# Minibinder design against FlhE

The target was the flagellar protein FlhE from Alcaligenaceae.

Target sequence: MAAHAGDTAWTQEKISAAINHAGRPVMVRYAPIASRPGGDPKPGTAITAVYATREFHGGVLVHSKLCWNGTQRCVPIVAAGVRSKDFNGLDPSRPFYLVHTVQGRGPLAQPLFIKGSVTVWYR

Starting binder: SLRRARRRIRRILRENPPSIIKYYELVQEEMEKSENPSEPSPTLRQYMKILIFQIEYMIQQILEVIEEYLEEEEEEEEQ

Predicted complex (target, then binder):
Amino acid sequence: MAAHAGDTAWTQEKISAAINHAGRPVMVRYAPIASRPGGDPKPGTAITAVYATREFHGGVLVHSKLCWNGTQRCVPIVAAGVRSKDFNGLDPSRPFYLVHTVQGRGPLAQPLFIKGSVTVWYR
Amino acid sequence: SLRRARRRIRRILRENPPSIIKYYELVQEEMEKSENPSEPSPTLRQYMKILIFQIEYMIQQILEVIEEYLEEEEEEEEQ
């Protein structure tokens, strides 16, 4: 429980659709679900931290980024994950996106699946 | 609606198993190459992990359909 005292959070964990081509970005949407804990942020609340992870198996290099409410406001994910305050003050009810691009060009020898997790803390 | 949920689940169950079966066959091929069945090769471990993620993806899709349907049902009952 290294959580932010007094903050609320929502979390989503999703596995991407099959990724069959290097060099083509694949986007996975993570949004709060109102029926789940913290999934209905009230108007006027603001992000205080965002945590994201990604995991895959296949011996390929994957470039990932974490984006808020589209793909114009992003931070890179260098290794297994990122902890960021770059989205602080933004609306926690808007979706986040993980955007993955496999290094290279052309078809992959086998489909790749990427498991991601996004946790949004807000107040 | 229930009909939409049934159609979506039917599609998931049609489209995902061929890829799962393909990776299961890759796992079986790697197992037949193994001289030491108690220590899976790095390739075998990789195929098993990929197979797990494929199965999780199919399950994830089904659960999302069910959850969306149940939320729609609650909204209709509140009206």
């Amino acid at each position: 429980m290294a959580a932010h005292a007094g903050d609320t959070a929502w979390t989503q964990e999703k596995i991407s659709a099959a990724i069959n081509h290097a060099g083509r970005p694949v986007m996975v949407r993570y949004a709060p679900i109102a029926s789940r804990p913290g999934g209905d942020p009230k108007p006027g609340t603001a992000i205080t931290a965002v945590y994201a992870t990604r995991e895959f198996h296949g011996g390929v290099l994957v470039h990932s980024k974490l984006c808020w409410n589209g793909t114009q406001r992003c931070v890179p994910i260098v290794a297994a994950g990122v902890r960021s305050k770059d989205f602080n003050g933004l609306d926690p009810s808007r979706p986040f996106y993980l955007v993955h691009t496999v290094q290279g060009r052309g078809p992959l020898a086998q489909p790749l699946f990427i498991k991601g997790s996004v946790t949004v803390w807000y107040r | 609606s229930l009909r939409r949920a049934r159609r979506r689940i039917r599609r998931i169950l049609r489209e995902n198993p061929p890829s799962i079966i393909k990776y299961y066959e890759l796992v079986q091929e790697e197992m037949e190459k193994s001289e030491n069945p108690s220590e899976p090769s790095p390739t075998l471990r990789q195929y098993m992990k990929i197979l797990i993620f494929q199965i999780e993806y199919m399950i994830q899709q089904i659960l999302e359909v069910i959850e969306e349907y149940l939320e729609e049902e609650e909204e209709e009952e509140e009206q």

All structures and binding outcomes here were predicted by computation, and none came from an assay.

## 1. Mutant I52K

I52K replaced Ile52, a residue on the binder's second helix with no steady target contact. The predicted outcome for binding was essentially no change, and the starting design remained the reference. Lys52 lay near the target's like-charged Lys115, and binder Tyr23 lost contact with target Pro111, apparently at little cost.

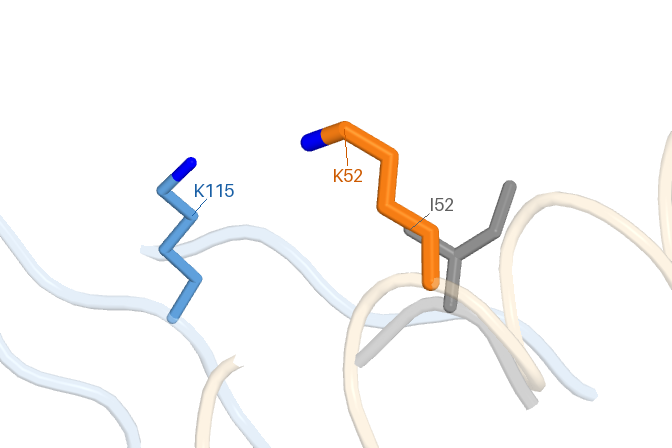
I52K near target Lys115, with the old side chain gray, the new one orange and target residues blue. In every panel, a dashed line is a polar contact in that particular model; the text follows the consensus of the predictions, so the two can differ.

## 2. Mutant Q54D/Y57M

On the second helix, Gln54 rested against the target's Phe113, and Tyr57 against its Ile15, Ser16, Ala17 and Phe113. Applied to the reference, Q54D with Y57M was predicted to disfavor binding. The discarded mutant could not be placed reliably. A charge beside Phe113 or the loss of a broad aromatic face could have been responsible.

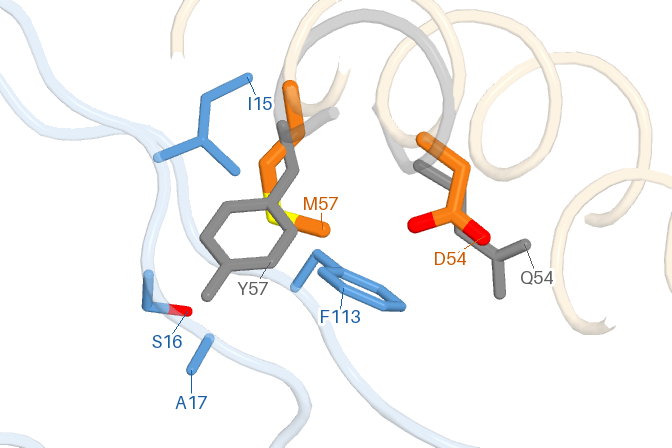
Q54D and Y57M laid onto the earlier pose, with target Ile15, Ser16, Ala17 and Phe113.

## 3. Mutant Q60V/E67D

Q60V and E67D lay farther along that helix. Gln60 touched the target's Lys14 and Ile15 and hydrogen-bonded to the Ile15 backbone, while Glu67 formed a salt bridge with its Arg36. If tested, the mutant was expected to come out behind the reference, so it was dropped. Its pose was uncertain, but valine's side chain cannot hydrogen-bond, and aspartate has less reach than glutamate.

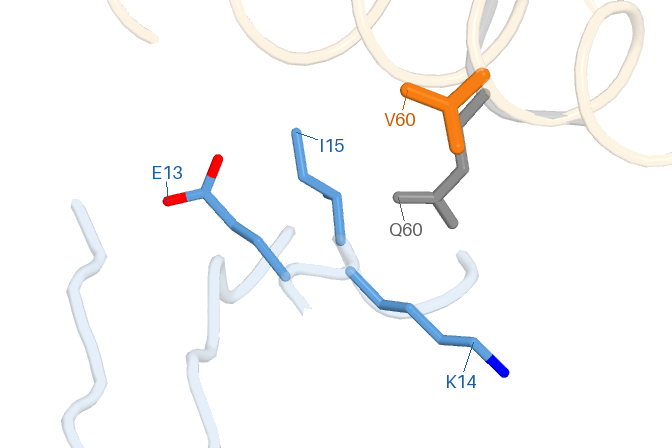
Q60V laid onto the earlier pose, with target Glu13, Lys14 and Ile15.

## 4. Mutant F53M/E67L

F53M replaced a second-helix ring lying against the target's Glu55, His57, Phe113 and Lys115, and E67L removed the partner of its Arg36. The predicted outcome was little change, and the reference stayed. Met53 met target Ile15, Phe113 and Lys115, Leu67 had no steady partner, and binder Tyr23 lost target Pro111. Methionine seemed an adequate nonpolar substitute, and the salt bridge dispensable.

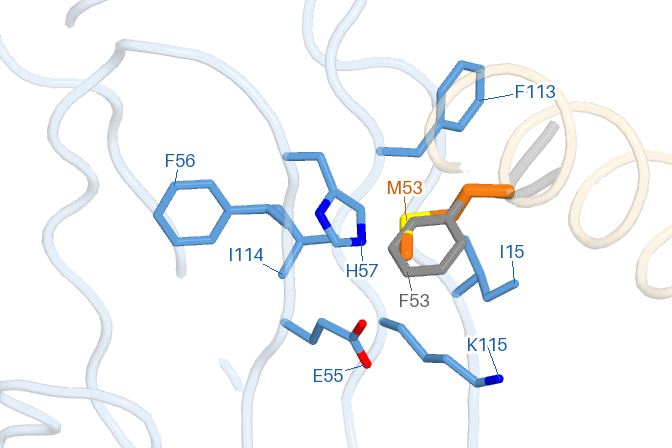
F53M with target Ile15, Glu55, Phe56, His57, Phe113, Ile114 and Lys115.

## 5. Mutant Q46L/F53K

Q46L changed a second-helix glutamine grazing the target's Gly58 and Gly59, while F53K replaced the ring beside its Phe113 and Lys115. The pair was predicted to disfavor binding and was not kept. No dependable pose emerged. Unlike methionine, lysine would bring a positive charge toward Lys115, though Leu46 may also have contributed.

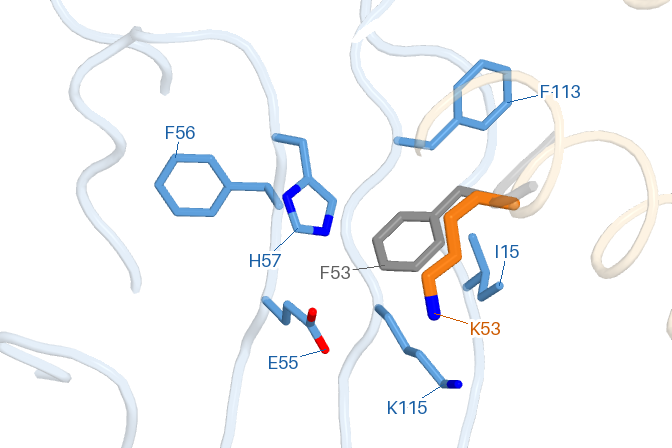
F53K laid onto the earlier pose, with target Ile15, Glu55, Phe56, His57, Phe113 and Lys115.

## 6. Mutant Q54M

Q54M alone replaced the glutamine against the target's Phe113. It was expected to come out ahead, and became the reference. Met54 kept that partner, while binder Tyr23 lost target Pro111. With no new contact to explain the gain, a nonpolar side chain probably just suited the aromatic ring better than an amide had.

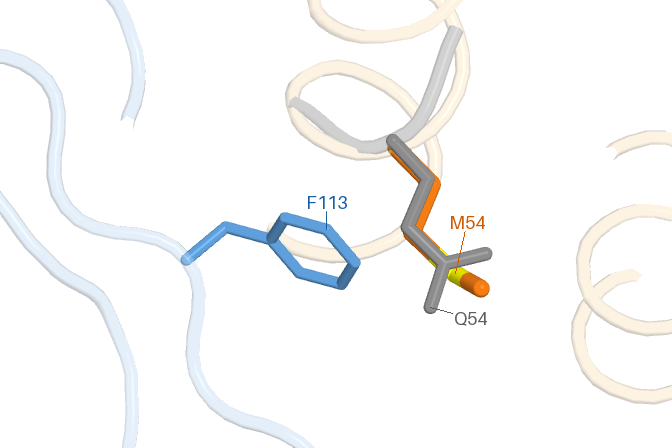
Q54M beside target Phe113.

## 7. Mutant Y23N/Y47D

Y23N and Y47D replaced tyrosines on the first and second helices. Tyr23 lay against the target's Gln110 and hydrogen-bonded to it, whereas Tyr47 only brushed it. The predicted outcome was a steep decline, and both substitutions were discarded. The binding mode was unresolved. Short polar side chains may have failed to reach Gln110 or weakened the binder's own packing.

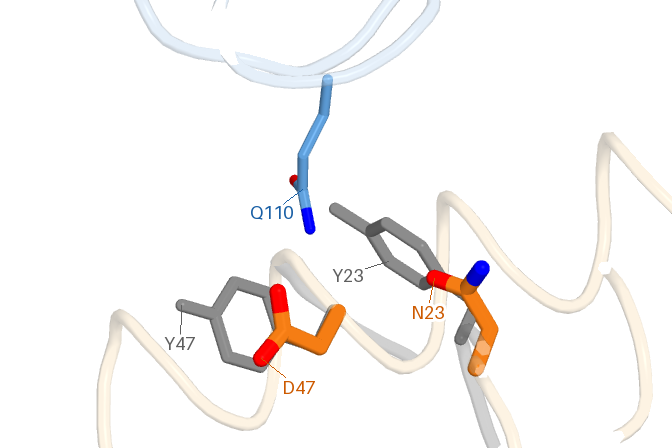
Y23N and Y47D with target Gln110.

## 8. Mutant Y23Q/Q60K

Y23Q and Q60K altered the residues hydrogen-bonded to the target's Gln110 and Ile15 backbone, respectively. Applied to the reference, they were predicted to disfavor binding strongly and were dropped. No pose was trustworthy. Glutamine lacks tyrosine's flat ring, and Lys60 would put a like charge near target Lys14, so either could have hurt.

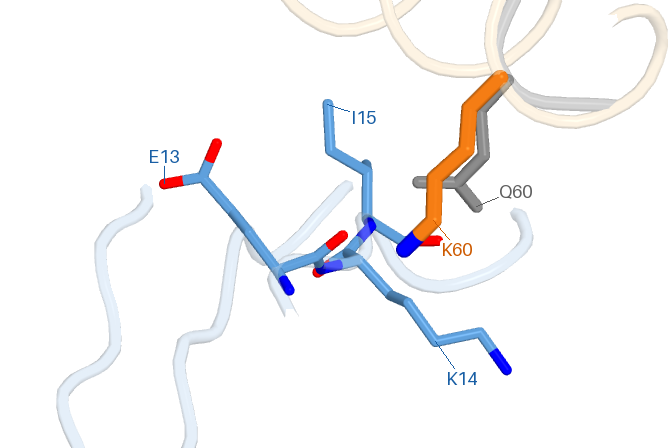
Q60K laid onto the earlier pose, with target Glu13, Lys14 and Ile15.

## 9. Mutant E71K

E71K reversed a charge late in the second helix, where Glu71 skimmed the target's Ile33 and Ser35. The mutant was expected to come out about level with the reference, which stayed. Lys71 found no steady partner, suggesting that charge mattered little at this edge.

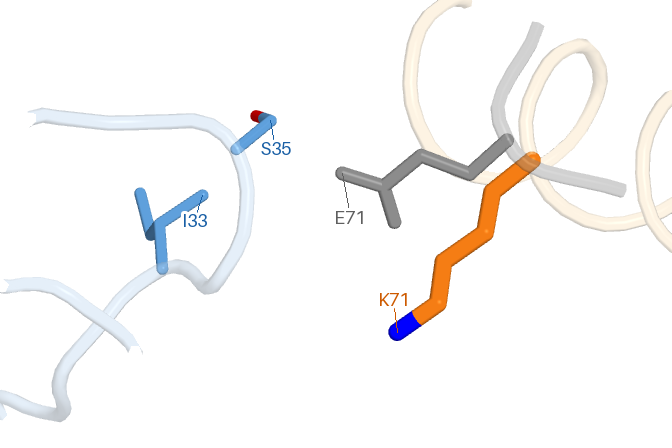
E71K with target Ile33 and Ser35.

## 10. Mutant E56W/E71D

E56W replaced a second-helix glutamate that touched the target's Ile15 and formed a salt bridge with its Lys115. E71D shortened the residue skimming its Ile33 and Ser35. The predicted outcome was a large decline, and neither was kept. The pose was uncertain. Since position 71 had tolerated lysine, the bulky, uncharged Trp56 was the likelier cause.

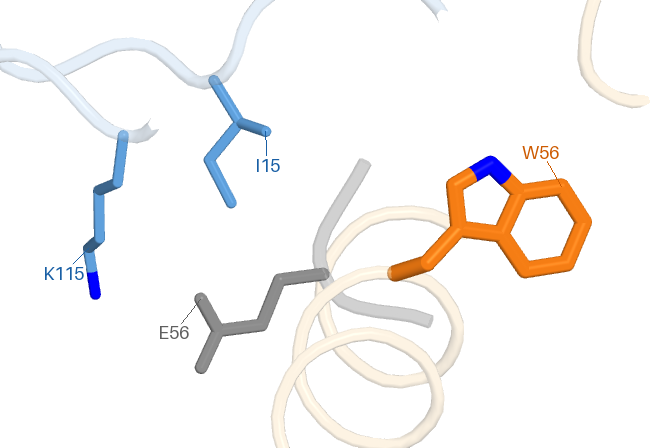
E56W laid onto the earlier pose, with target Ile15 and Lys115.

## 11. Mutant K49R/M54E

On the second helix, Lys49 leaned on the target's His57, and Met54 on its Phe113. K49R with M54E was predicted to disfavor binding strongly and was discarded. The mutant could not be positioned with confidence. As with Asp54, an acid beside Phe113 was a plausible liability, but the larger Arg49 could not be excluded.

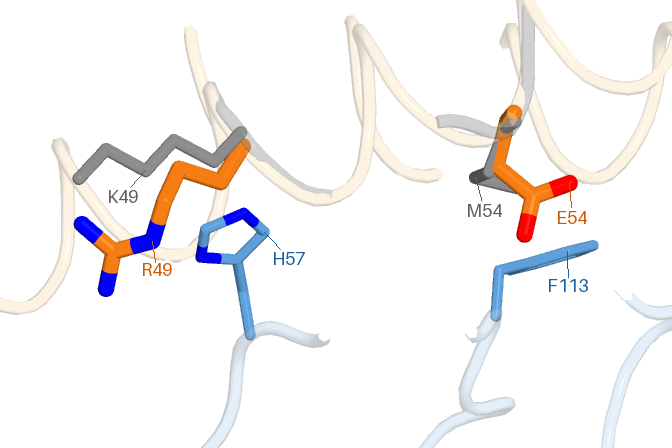
K49R and M54E laid onto the earlier pose, with target His57 and Phe113.

## 12. Mutant E56F/Q60R

E56F removed the salt-bridge partner of the target's Lys115, and Q60R replaced the amide bonded to its Ile15 backbone. If tested, the mutant was expected to fall far behind, so the reference stayed. No reliable pose was found. Phe56 might have crowded Ile15, and Arg60 might have repelled target Lys14.

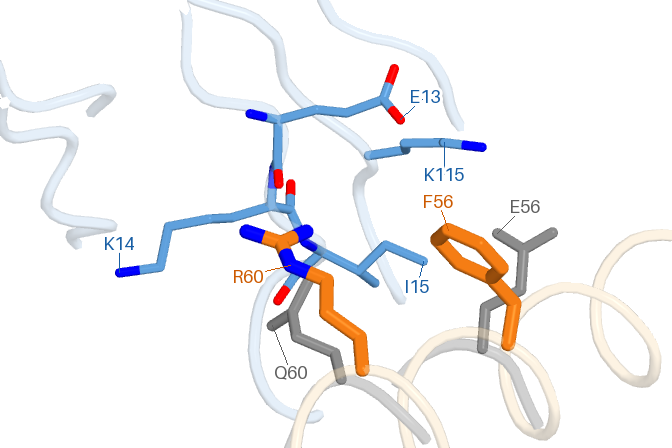
E56F and Q60R laid onto the earlier pose, with target Glu13, Lys14, Ile15 and Lys115.

## 13. Mutant E35G/P37E

E35G and P37E changed the loop between the binder's helices, where neither Glu35 nor Pro37 steadily touched the target. The predicted outcome was no appreciable change, and neither was carried forward. The new residues also lacked steady contacts, consistent with a tolerant loop outside the interface.

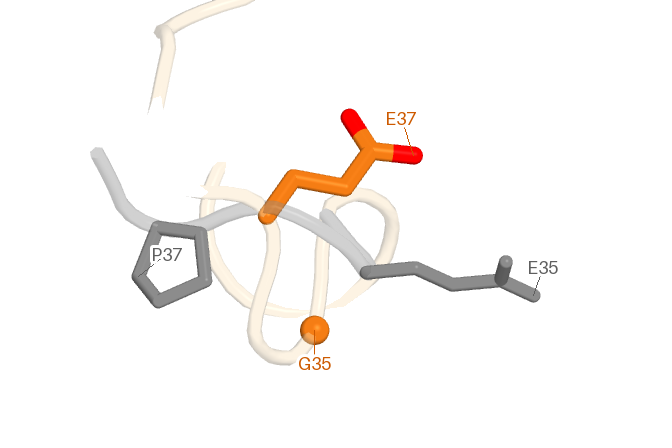
E35G and P37E with the old binder laid onto the new pose and no target residue close enough to draw.

## 14. Mutant K49A/E74R

K49A trimmed the side chain against the target's His57, and E74R changed a glutamate late in the second helix with no steady target contact. Together they were predicted to favor binding, and the mutant became the reference.

Ala49 still touched His57, and Arg74 grazed target Ser35. Binder Tyr23 regained target Pro111 and binder Ile50 met target Gln110, while binder Phe53 lost target Glu55. A smaller residue at 49 may have let the helices settle better, but neither substitution was tested alone.

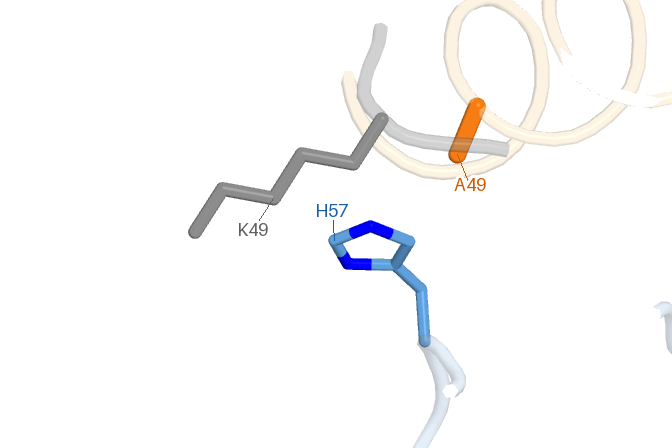
K49A beside target His57.

## 15. Mutant E56R/Q60L

E56R and Q60L replaced residues that both touched the target's Ile15, with Gln60 also bonding to its backbone and meeting target Lys14. The mutant was expected to come out far behind the reference and was dropped. Its placement was unreliable. Leucine could not supply the hydrogen bond, and Arg56 would bring positive charge near target Lys115.

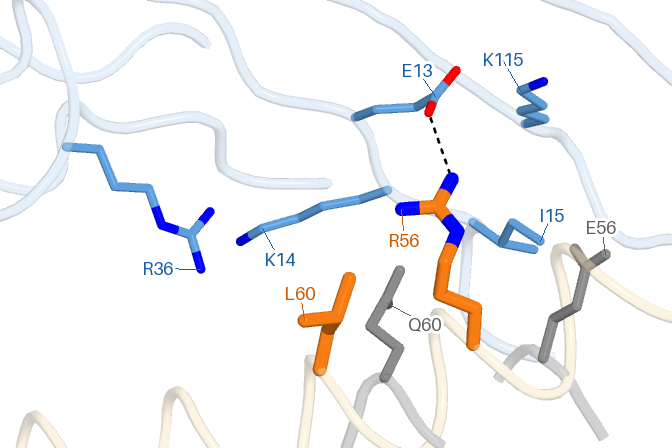
E56R and Q60L with target Glu13, Lys14, Ile15, Arg36 and Lys115.

## 16. Mutant S1N/M54Y

S1N changed the binder's N-terminal serine, which had no steady target contact, and M54Y replaced the methionine against the target's Phe113. The predicted outcome was an improvement, making this mutant the reference.

Tyr54 reached target Ala18 and Pro111 as well as Phe113, while Asn1 stayed unengaged and binder Ala49 lost target His57. Wider coverage of this nonpolar patch was the likely reason, although M54Y was not isolated.

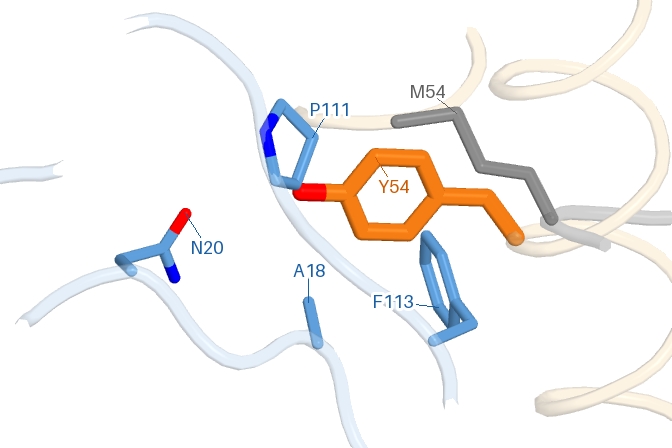
M54Y with target Ala18, Asn20, Pro111 and Phe113.

## 17. Mutant Y57F/Q60E

Y57F removed the hydroxyl from the ring lying along the target's Ile15, Ser16 and Ala17. Q60E made an acid of the amide bonded to the Ile15 backbone. Applied to the reference, the pair was predicted to disfavor binding strongly and was discarded. The pose was uncertain. Glutamate lacks glutamine's hydrogen-bond donor, though the missing hydroxyl might also have mattered.

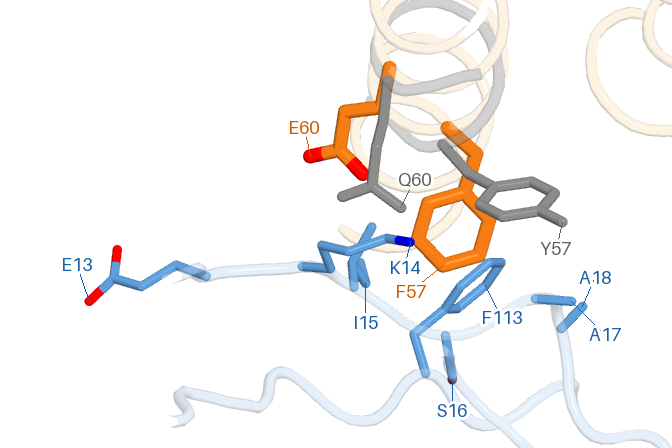
Y57F and Q60E laid onto the earlier pose, with target Glu13 through Ala18 and Phe113.

## The resulting design

Mutant 16 was the best overall, with a confidently modelled interface and far better predicted binding than the start. It carried S1N, K49A, E74R and Q54Y, the last reached by way of methionine.

Final binder: NLRRARRRIRRILRENPPSIIKYYELVQEEMEKSENPSEPSPTLRQYMAILIFYIEYMIQQILEVIEEYLEEEREEEEQ

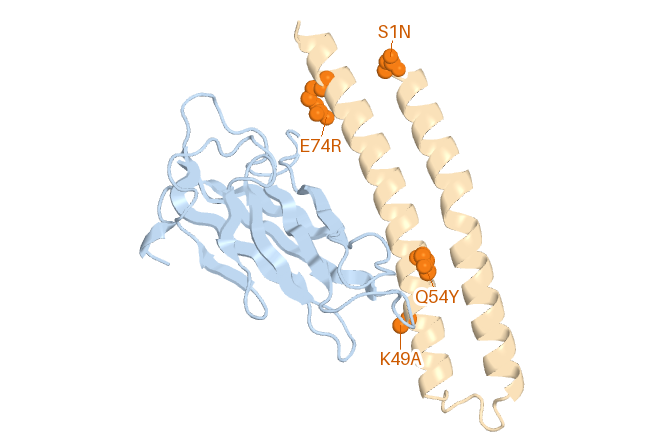
The final complex, with the target pale blue, the binder pale orange and side chains differing from the start as orange spheres.

## What FlhE wanted from a binder

The predictions favored a helix presenting nonpolar and aromatic side chains to the target's Ile15, Ala18, Pro111 and Phe113. Binder position 54 gave the clearest lesson: methionine beat glutamine, and the best design had tyrosine. Position 53 accepted phenylalanine or methionine, Tyr57 covered target Ile15 through Ala17, and Ile50 met target Gln110 and Pro111. A small residue sufficed at 49.

The models also favored keeping binder Tyr23, hydrogen-bonded to target Gln110, along with Glu56 against target Ile15 and Gln60 bonded to its backbone. Every mutant altering these or Tyr57 fared worse, though each carried two substitutions. With the same caveat, the predictions argued against acids at 54, lysine at 53, aromatic residues at 56, and positive charge at 56 or 60, near the target's Lys115 and Lys14.

In the final model, binder Glu64 and Glu67 formed salt bridges with target Lys14 and Arg36, though the latter pairing had appeared optional. Binder positions 35, 37, 52 and 71 tolerated change with little predicted effect on binding.